An aspartate stands out among the phenylalanines and leucines of this binding site, a negative charge on a largely oily stretch of helix. It belongs to the target, a phasin protein from Paraburkholderia, and it pairs with an arginine of the binder, an 88-residue minibinder with two helices.

Target sequence: MANETTAPTMSLDVKEIVSQIDMAAGLFASAAQSFADLCAVFEAIRAAAPAGSLTARLAQLGINNCETGDSDFTEYSTDFSAYTESCSAALPNHSFRRLHSAEDSLQGGA

Starting binder: MEDEEIIELLEFLRDVLEFFIELAKERLANIVDDLEDVVDDDDDEEAEEVLEFIKEVAEFVYEKIEKETEKLKAKVEYNLDKYRARAE

Computed backbone of the complex, before any changes:
């Protein structure tokens, strides 16, 4: 009885919340992909630029920044995917503690 | 789950989405600023053209992120209105 009720019959309210958290994870993943795509643009610029040129230096700087952006948003996406799993399995109020850490990092990055 | 708990989660999600837009803006601005610092040190026309191209791409990326995030934020706000009305 209990095992059967935990999988397919989440209330519509819980389904809506889980869906919106999952959509946020998707937005973070889309942002990570956008930085990966921008990184590929910089890689193409670096490949076309003479070694040691200012253009090659700009491209390398762009690659480094995009890899950081990709990493940051990938971590947010992973965290929100974990929150989606927690909400599907249990009450979600305790699963959101990690988001304070993300908010604190943003406050430090002015 | 109680309506008050749902409201608190939706308010938190709205706040996170607002932070996300600002974070994306900051990361893209930092890329542009770092490139501007390097270009300002030199009189290289090709590097200036690369900088202008990247500024256009960064603006496009930011606008896409902002637009998609505002869509989700609007859905969150609609649900907030719904659950707040139920709690009254």
């Amino acid at each position: 009885m209990a095992n059967e009720t935990t999988a397919p019959t989440m209330s519509l309210d819980v389904k809506e919340i889980v869906s919106q958290i999952d959509m946020a994870a998707g937005l973070f993943a889309s942002a990570a992909q956008s930085f990966a795509d921008l990184c590929a643009v910089f890689e193409a610029i670096r490949a076309a630029a003479p070694a040691g040129s200012l253009t090659a230096r700009l491209a390398q700087l762009g690659i480094n920044n995009c890899e950081t952006g990709d990493s940051d948003f990938t971590e947010y996406s992973t965290d929100f995917s974990a929150y989606t799993e927690s909400c599907s399995a249990a009450l979600p109020n305790h699963s959101f503690r990690r988001l304070h850490s993300a908010e604190d990092s943003l406050q430090g990055g002015a | 789950m109680e309506d008050e708990e749902i409201i608190e989660l939706l308010e938190f999600l709205r706040d996170v989405l607002e932070f996300f837009i600002e974070l994306a803006k900051e990361r893209l601005a930092n890329i542009v600023d770092d490139l501007e610092d390097v270009v300002d040190d030199d009189d290289d026309e090709e590097a200036e053209e690369v900088l202008e191209f990247i500024k256009e791409v960064a603006e496009f990326v930011y606008e896409k992120i902002e637009k998609e995030t505002e869509k989700l934020k609007a859905k969150v706000e609609y649900n907030l209105d719904k659950y707040r009305a139920r709690a009254e």

All structures here are computed, and no experiment has checked whether a substitution moves binding the way it is predicted to. Each mutant carries one substitution in the binder and is compared with the incumbent, the best design up to that point.

## Glycine at 47

What follows from A to G at position 47, where a second-helix alanine rests against the target's L54? Predicted binding is about the same, and the starting design remains the incumbent. Glycine only grazes target L54 and L58, so the methyl group seems to contribute little.

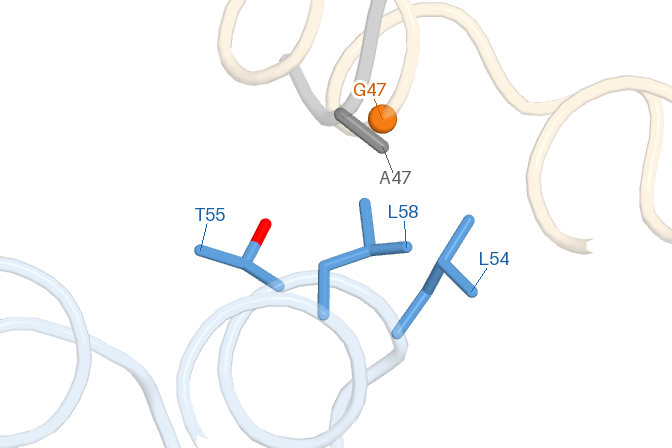
A to G at position 47 beside target L54, T55 and L58, with the old side chain gray, the new one orange and target residues blue. These views use one predicted model apiece and draw its polar contacts as dashes; the discussion ignores those that don't recur across predictions.

## Histidine at 19

In the first helix, the binder's F19 lies against the target's E103. How does F to H at position 19 fare? The mutant is predicted to bind about as tightly and is not kept. Histidine merely brushes target L99, suggesting that the original ring's contact is dispensable.

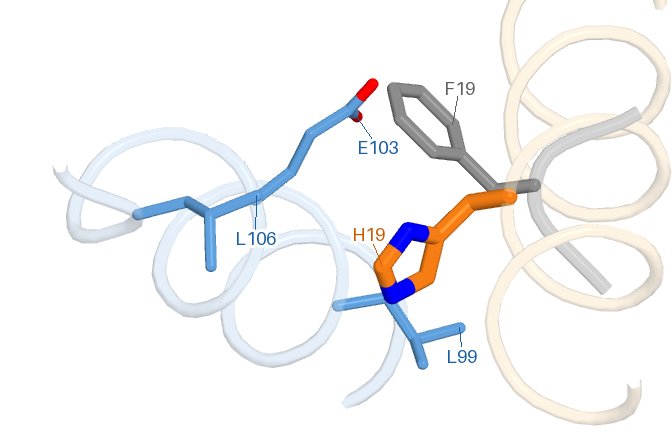
F to H at position 19, with target L99, E103 and L106.

## Arginine at 31

The binder's first-helix I31 meets the target's F42 and N65. What does I to R at position 31 do? Predicted binding is far weaker, so the incumbent stands. Arginine touches target F35 and N65 but loses F42, and binder D34 parts from target L61. A charged group probably fits poorly among these mostly nonpolar neighbours.

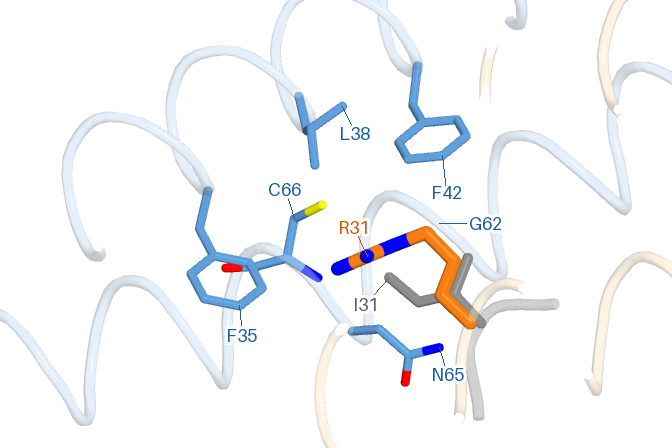
I to R at position 31, with target F35, L38, F42 and N65.

## Tyrosine at 26

What comes of E to Y at position 26, a first-helix glutamate that hardly reaches the target's L106? The prediction shows no real change, and the mutant is set aside. Tyrosine makes the same faint contact, so its ring apparently finds little surface to cover.

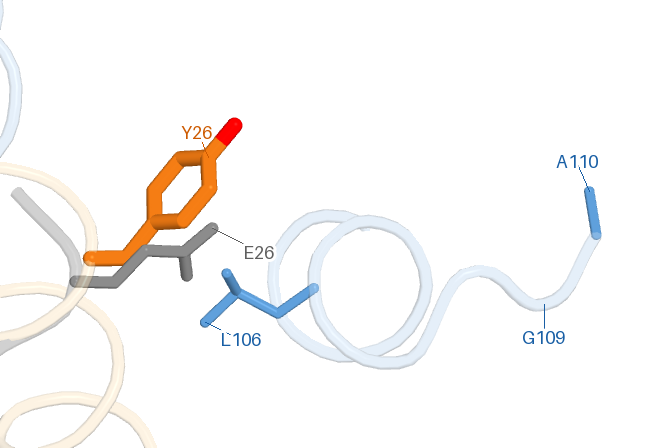
E to Y at position 26, with target L106, G109 and A110.

## Methionine at 31

How does I to M at position 31 affect the isoleucine's place against target F42 and N65? Predicted binding holds level, and isoleucine stays. Methionine keeps both partners. Binder D34 loses target L61 here too, so that loss alone is unlikely to explain the arginine result. The position seems to accept different shapes if they are nonpolar.

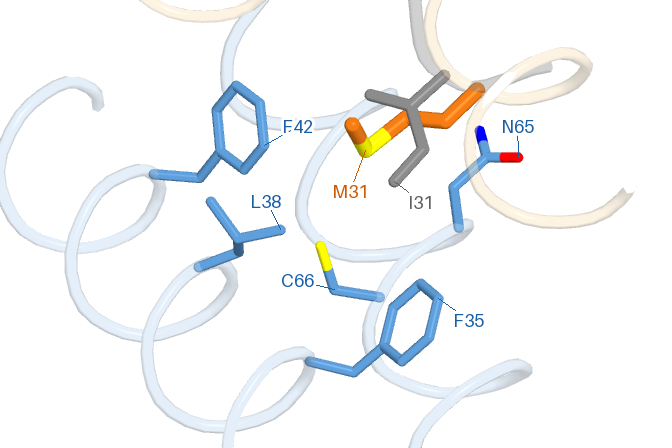
I to M at position 31, with target F35, L38, F42 and N65.

## Glutamine at 20

The binder's F20, midway along the first helix, nestles among target L27, F28, A31 and F73. What is the effect of F to Q at position 20? This mutant is predicted to bind more tightly and becomes the incumbent. Glutamine gives up A31, keeps the other partners and hydrogen bonds to the backbone of target L27. Elsewhere, binder K64 gains a hydrogen bond to target S34, while binder K82 loses its salt bridge to target E16. A slimmer side chain with a polar tip may let the helices settle together better than a rigid ring does.

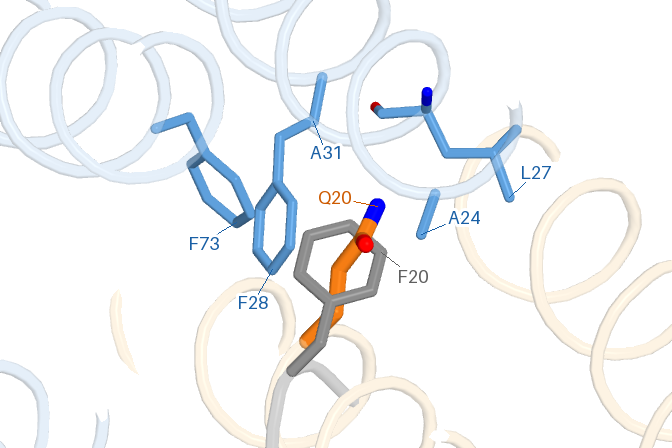
F to Q at position 20, with target L27, F28, A31 and F73.

## Lysine at 6

Near the start of the first helix, binder I6 leans on target I17. Where does I to K at position 6 lead? Predicted binding is stronger, and the lysine is carried forward with the glutamine. Its hydrocarbon stem still meets I17, while its charged tip forms a salt bridge with target D13. That pairing probably outweighs the loss of binder Y83's hydrogen bond to D13 and the new approach of binder D3 to the same negative charge.

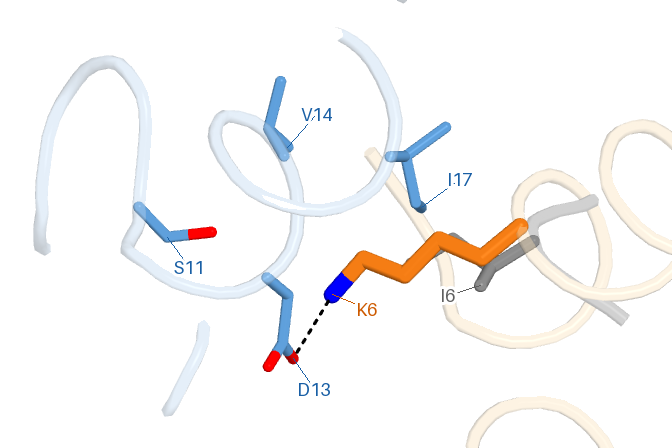
I to K at position 6, with target D13, V14 and I17.

## Asparagine at 47

What happens with A to N at position 47, the alanine beside target L54? The substitution is predicted to diminish binding sharply and is dropped. Asparagine hydrogen bonds to target T55, but neither it nor binder D44 holds the contact with L54. Since glycine is tolerated, the likely trouble is added bulk and polarity in a tight spot.

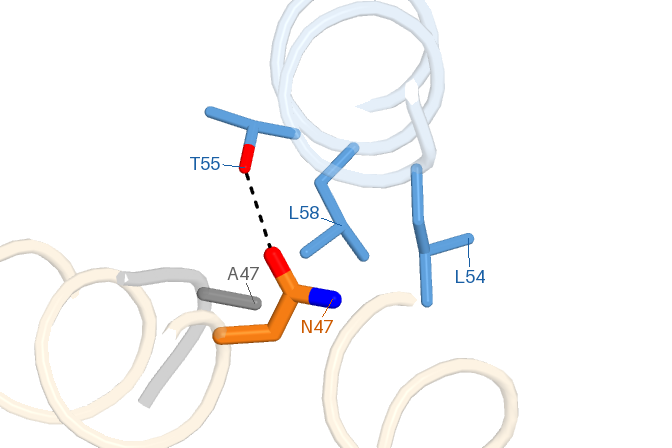
A to N at position 47, with target L54, T55 and L58.

## Glycine at 16

The binder's first-helix V16 sits against target F28 and F80. How does V to G at position 16 turn out? It is predicted to boost binding, and the glycine joins the incumbent. Glycine scarcely touches either ring, yet binder L9 now reaches target C87, binder F12 reaches target Y83, and binder Y83 regains its hydrogen bond to target D13. Although glycine usually destabilizes a helix, removing the valine may give neighbouring residues room to approach.

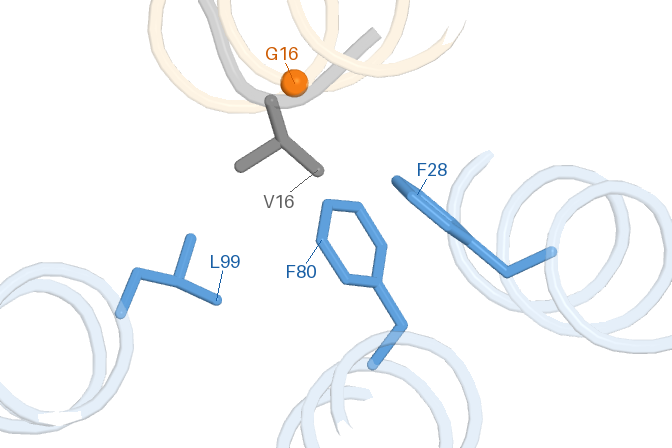
V to G at position 16, with target F28, F80 and L99.

## Tryptophan at 12

What results from F to W at position 12, a first-helix ring now surrounded by target F80, Y83 and F96? Predicted binding is essentially unchanged, so phenylalanine stays. Tryptophan retains those partners and adds target I21. This aromatic cluster appears to accommodate a larger ring without rewarding it.

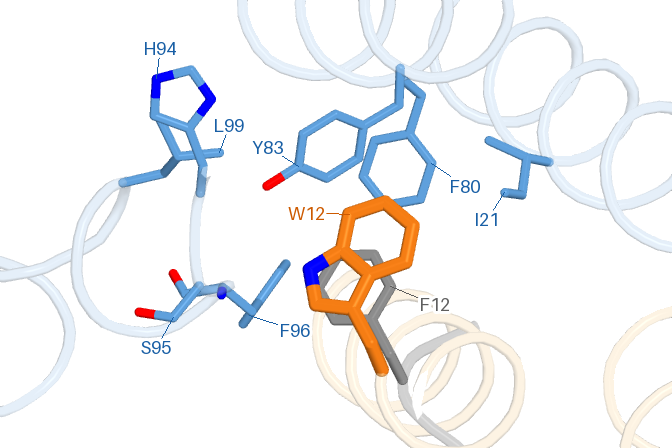
F to W at position 12, with target I21, F80, Y83 and F96.

## Lysine at 68

On the second helix, binder E68 just skims target L27 and S30. Does E to K at position 68 make a difference? The two designs are predicted to bind about equally, and the incumbent remains. Lysine lies against L27, and binder E22 gains a salt bridge to target R98. With no charged partner of its own, position 68 may be indifferent to the sign of its charge.

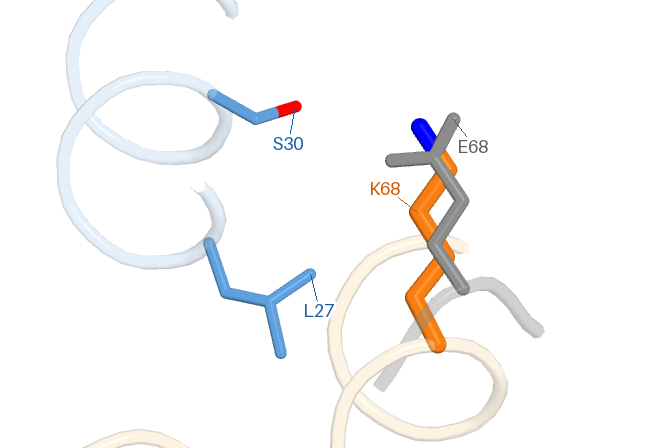
E to K at position 68, with target L27 and S30.

## Aspartate at 30

What about N to D at position 30, where a first-helix asparagine has only glancing contact with target N65? Predicted binding stays much as it is, and the substitution is not adopted. Aspartate is equally peripheral, which probably leaves its charge exposed to water.

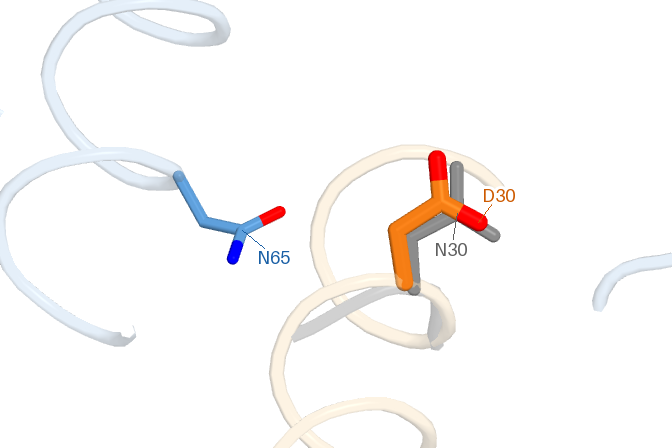
N to D at position 30 beside target N65, with the old binder overlaid on the new pose.

## Histidine at 23

The binder's first-helix L23 is tucked against target F73 and Y76. How does L to H at position 23 compare? The mutant is predicted to bind much more weakly and is discarded. Histidine still touches both rings and adds a hydrogen bond to target D72, the aspartate paired with binder R27, while binder I31 loses target F35. The contacts do not clearly explain so large a drop, though burying a polar ring in place of leucine may be costly.

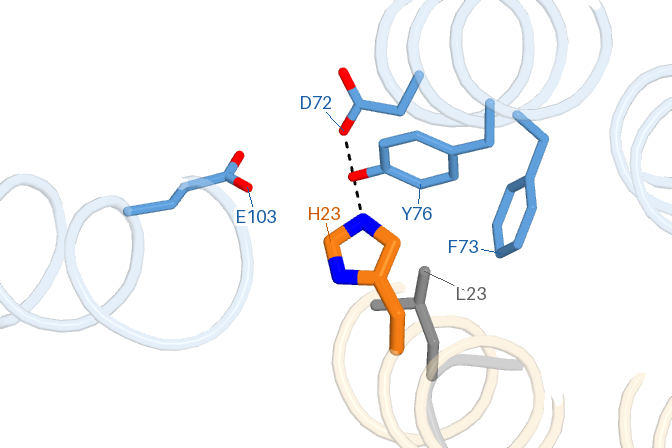
L to H at position 23, with target D72, F73 and Y76.

## Phenylalanine at 20

The binder's Q20 touches target L27, F28 and F73 and hydrogen bonds to L27's backbone. What does Q to F at position 20 do with K6 and G16 now in the binder? Predicted binding is much weaker, and glutamine is retained. The ring recovers target A31 but cannot make the hydrogen bond, and binder F12 and R27 lose target F80 and G69, respectively. This agrees with the earlier comparison and suggests that the ring disturbs the fit along the helix.

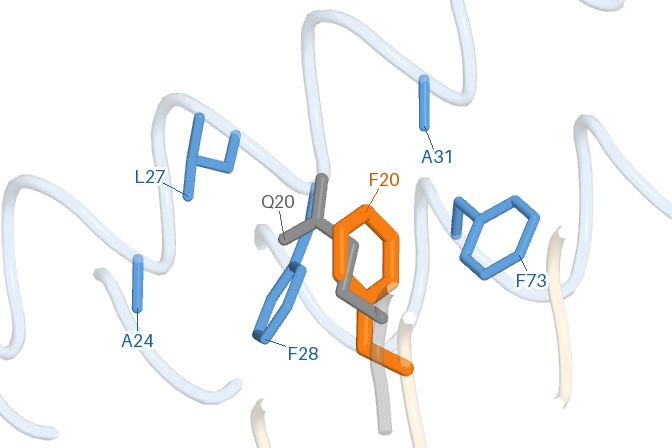
Q to F at position 20, with target L27, F28, A31 and F73.

## Aspartate at 28

What follows from L to D at position 28, a first-helix leucine in contact with target F35? Binding is predicted to diminish greatly, so leucine stays. Aspartate finds no lasting partner, binder R27 slips off F35, and binder Q20 loses its hold on target L27, hydrogen bond included. A short, charged side chain probably cannot cover this hydrophobic patch.

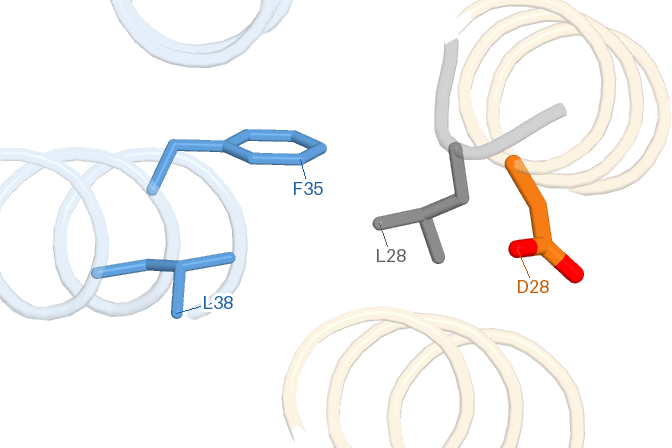
L to D at position 28, with target F35 and L38.

## Phenylalanine at 76

The binder's second-helix V76 is only just within reach of the target's Q20. What is the result of V to F at position 76? The mutant is predicted to bind far more weakly and is not kept. Phenylalanine presses against that target glutamine, while binder L13 loses it, and binder L9 and F12 lose target C87 and F80. The larger side chain may be pushing the first helix out of position.

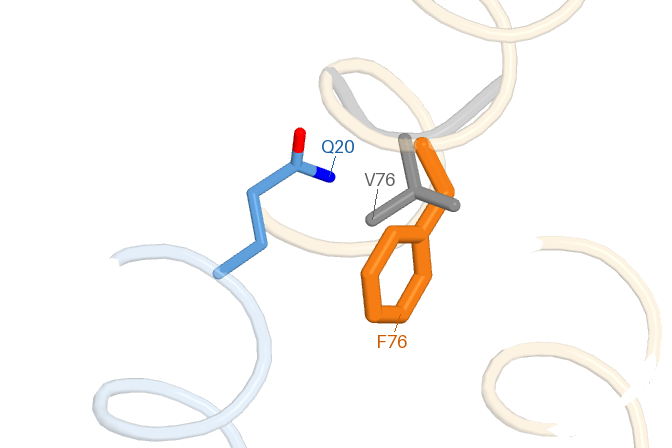
V to F at position 76, with target Q20.

## Tyrosine at 20

How does Q to Y at position 20 fare, given the glutamine's contacts with target L27, F28 and F73 and its hydrogen bond to L27's backbone? Predicted binding falls steeply, leaving the incumbent in place. Tyrosine keeps all of these, including the hydrogen bond, and adds target A31. The bond alone therefore cannot account for glutamine's advantage. Both aromatic residues reach A31 and both displace binder L17 from target A24 in this background, which points to ring bulk as the likely problem.

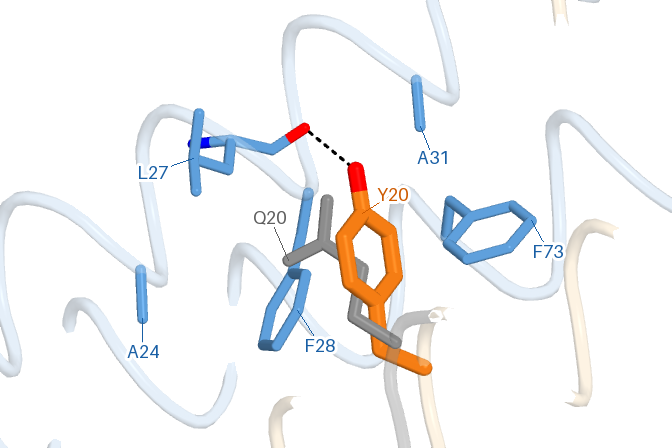
Q to Y at position 20, with target L27, F28, A31 and F73.

## What the predictions favor

The best design combines I to K at position 6, V to G at position 16 and F to Q at position 20. It is predicted to bind far more tightly than the starting design, with a confidently modelled interface.

Final binder: MEDEEKIELLEFLRDGLEFQIELAKERLANIVDDLEDVVDDDDDEEAEEVLEFIKEVAEFVYEKIEKETEKLKAKVEYNLDKYRARAE

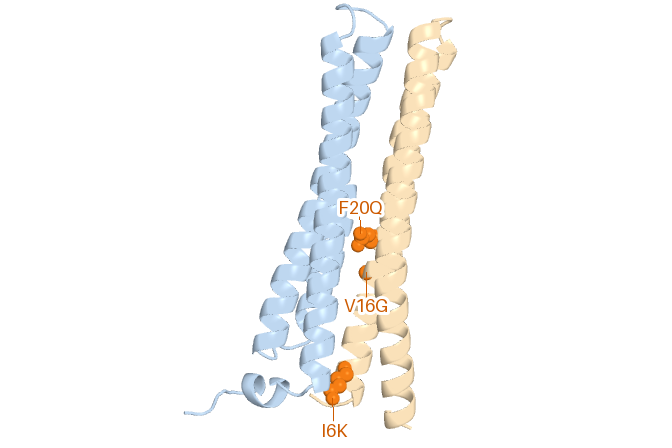
The whole final complex, with the target pale blue, the binder pale orange and the side chains that differ from the start as orange spheres.

The predictions favor a long, mostly nonpolar face on the binder's first helix: leucine at 23 against target F73 and Y76, leucine at 28 against target F35, isoleucine or methionine at 31 against target F42, and an aromatic ring at 12 among target F80, Y83 and F96. Near target F28 they favor less bulk, with glycine at 16 and a slender, hydrogen-bonding glutamine at 20. Lysine at 6 complements target D13. Binder R27 and R86 also pair with target D72 and D13, though neither is varied here.

Position 47 is best left small, while 19, 26, 30 and 68 tolerate the substitutions tried. The choices to avoid are aromatic rings at 20, phenylalanine at 76, asparagine at 47, histidine at 23, aspartate at 28 and arginine at 31. On this target, a new hydrogen bond or extra contact seems to help predicted binding only when the side chain also fits its surroundings.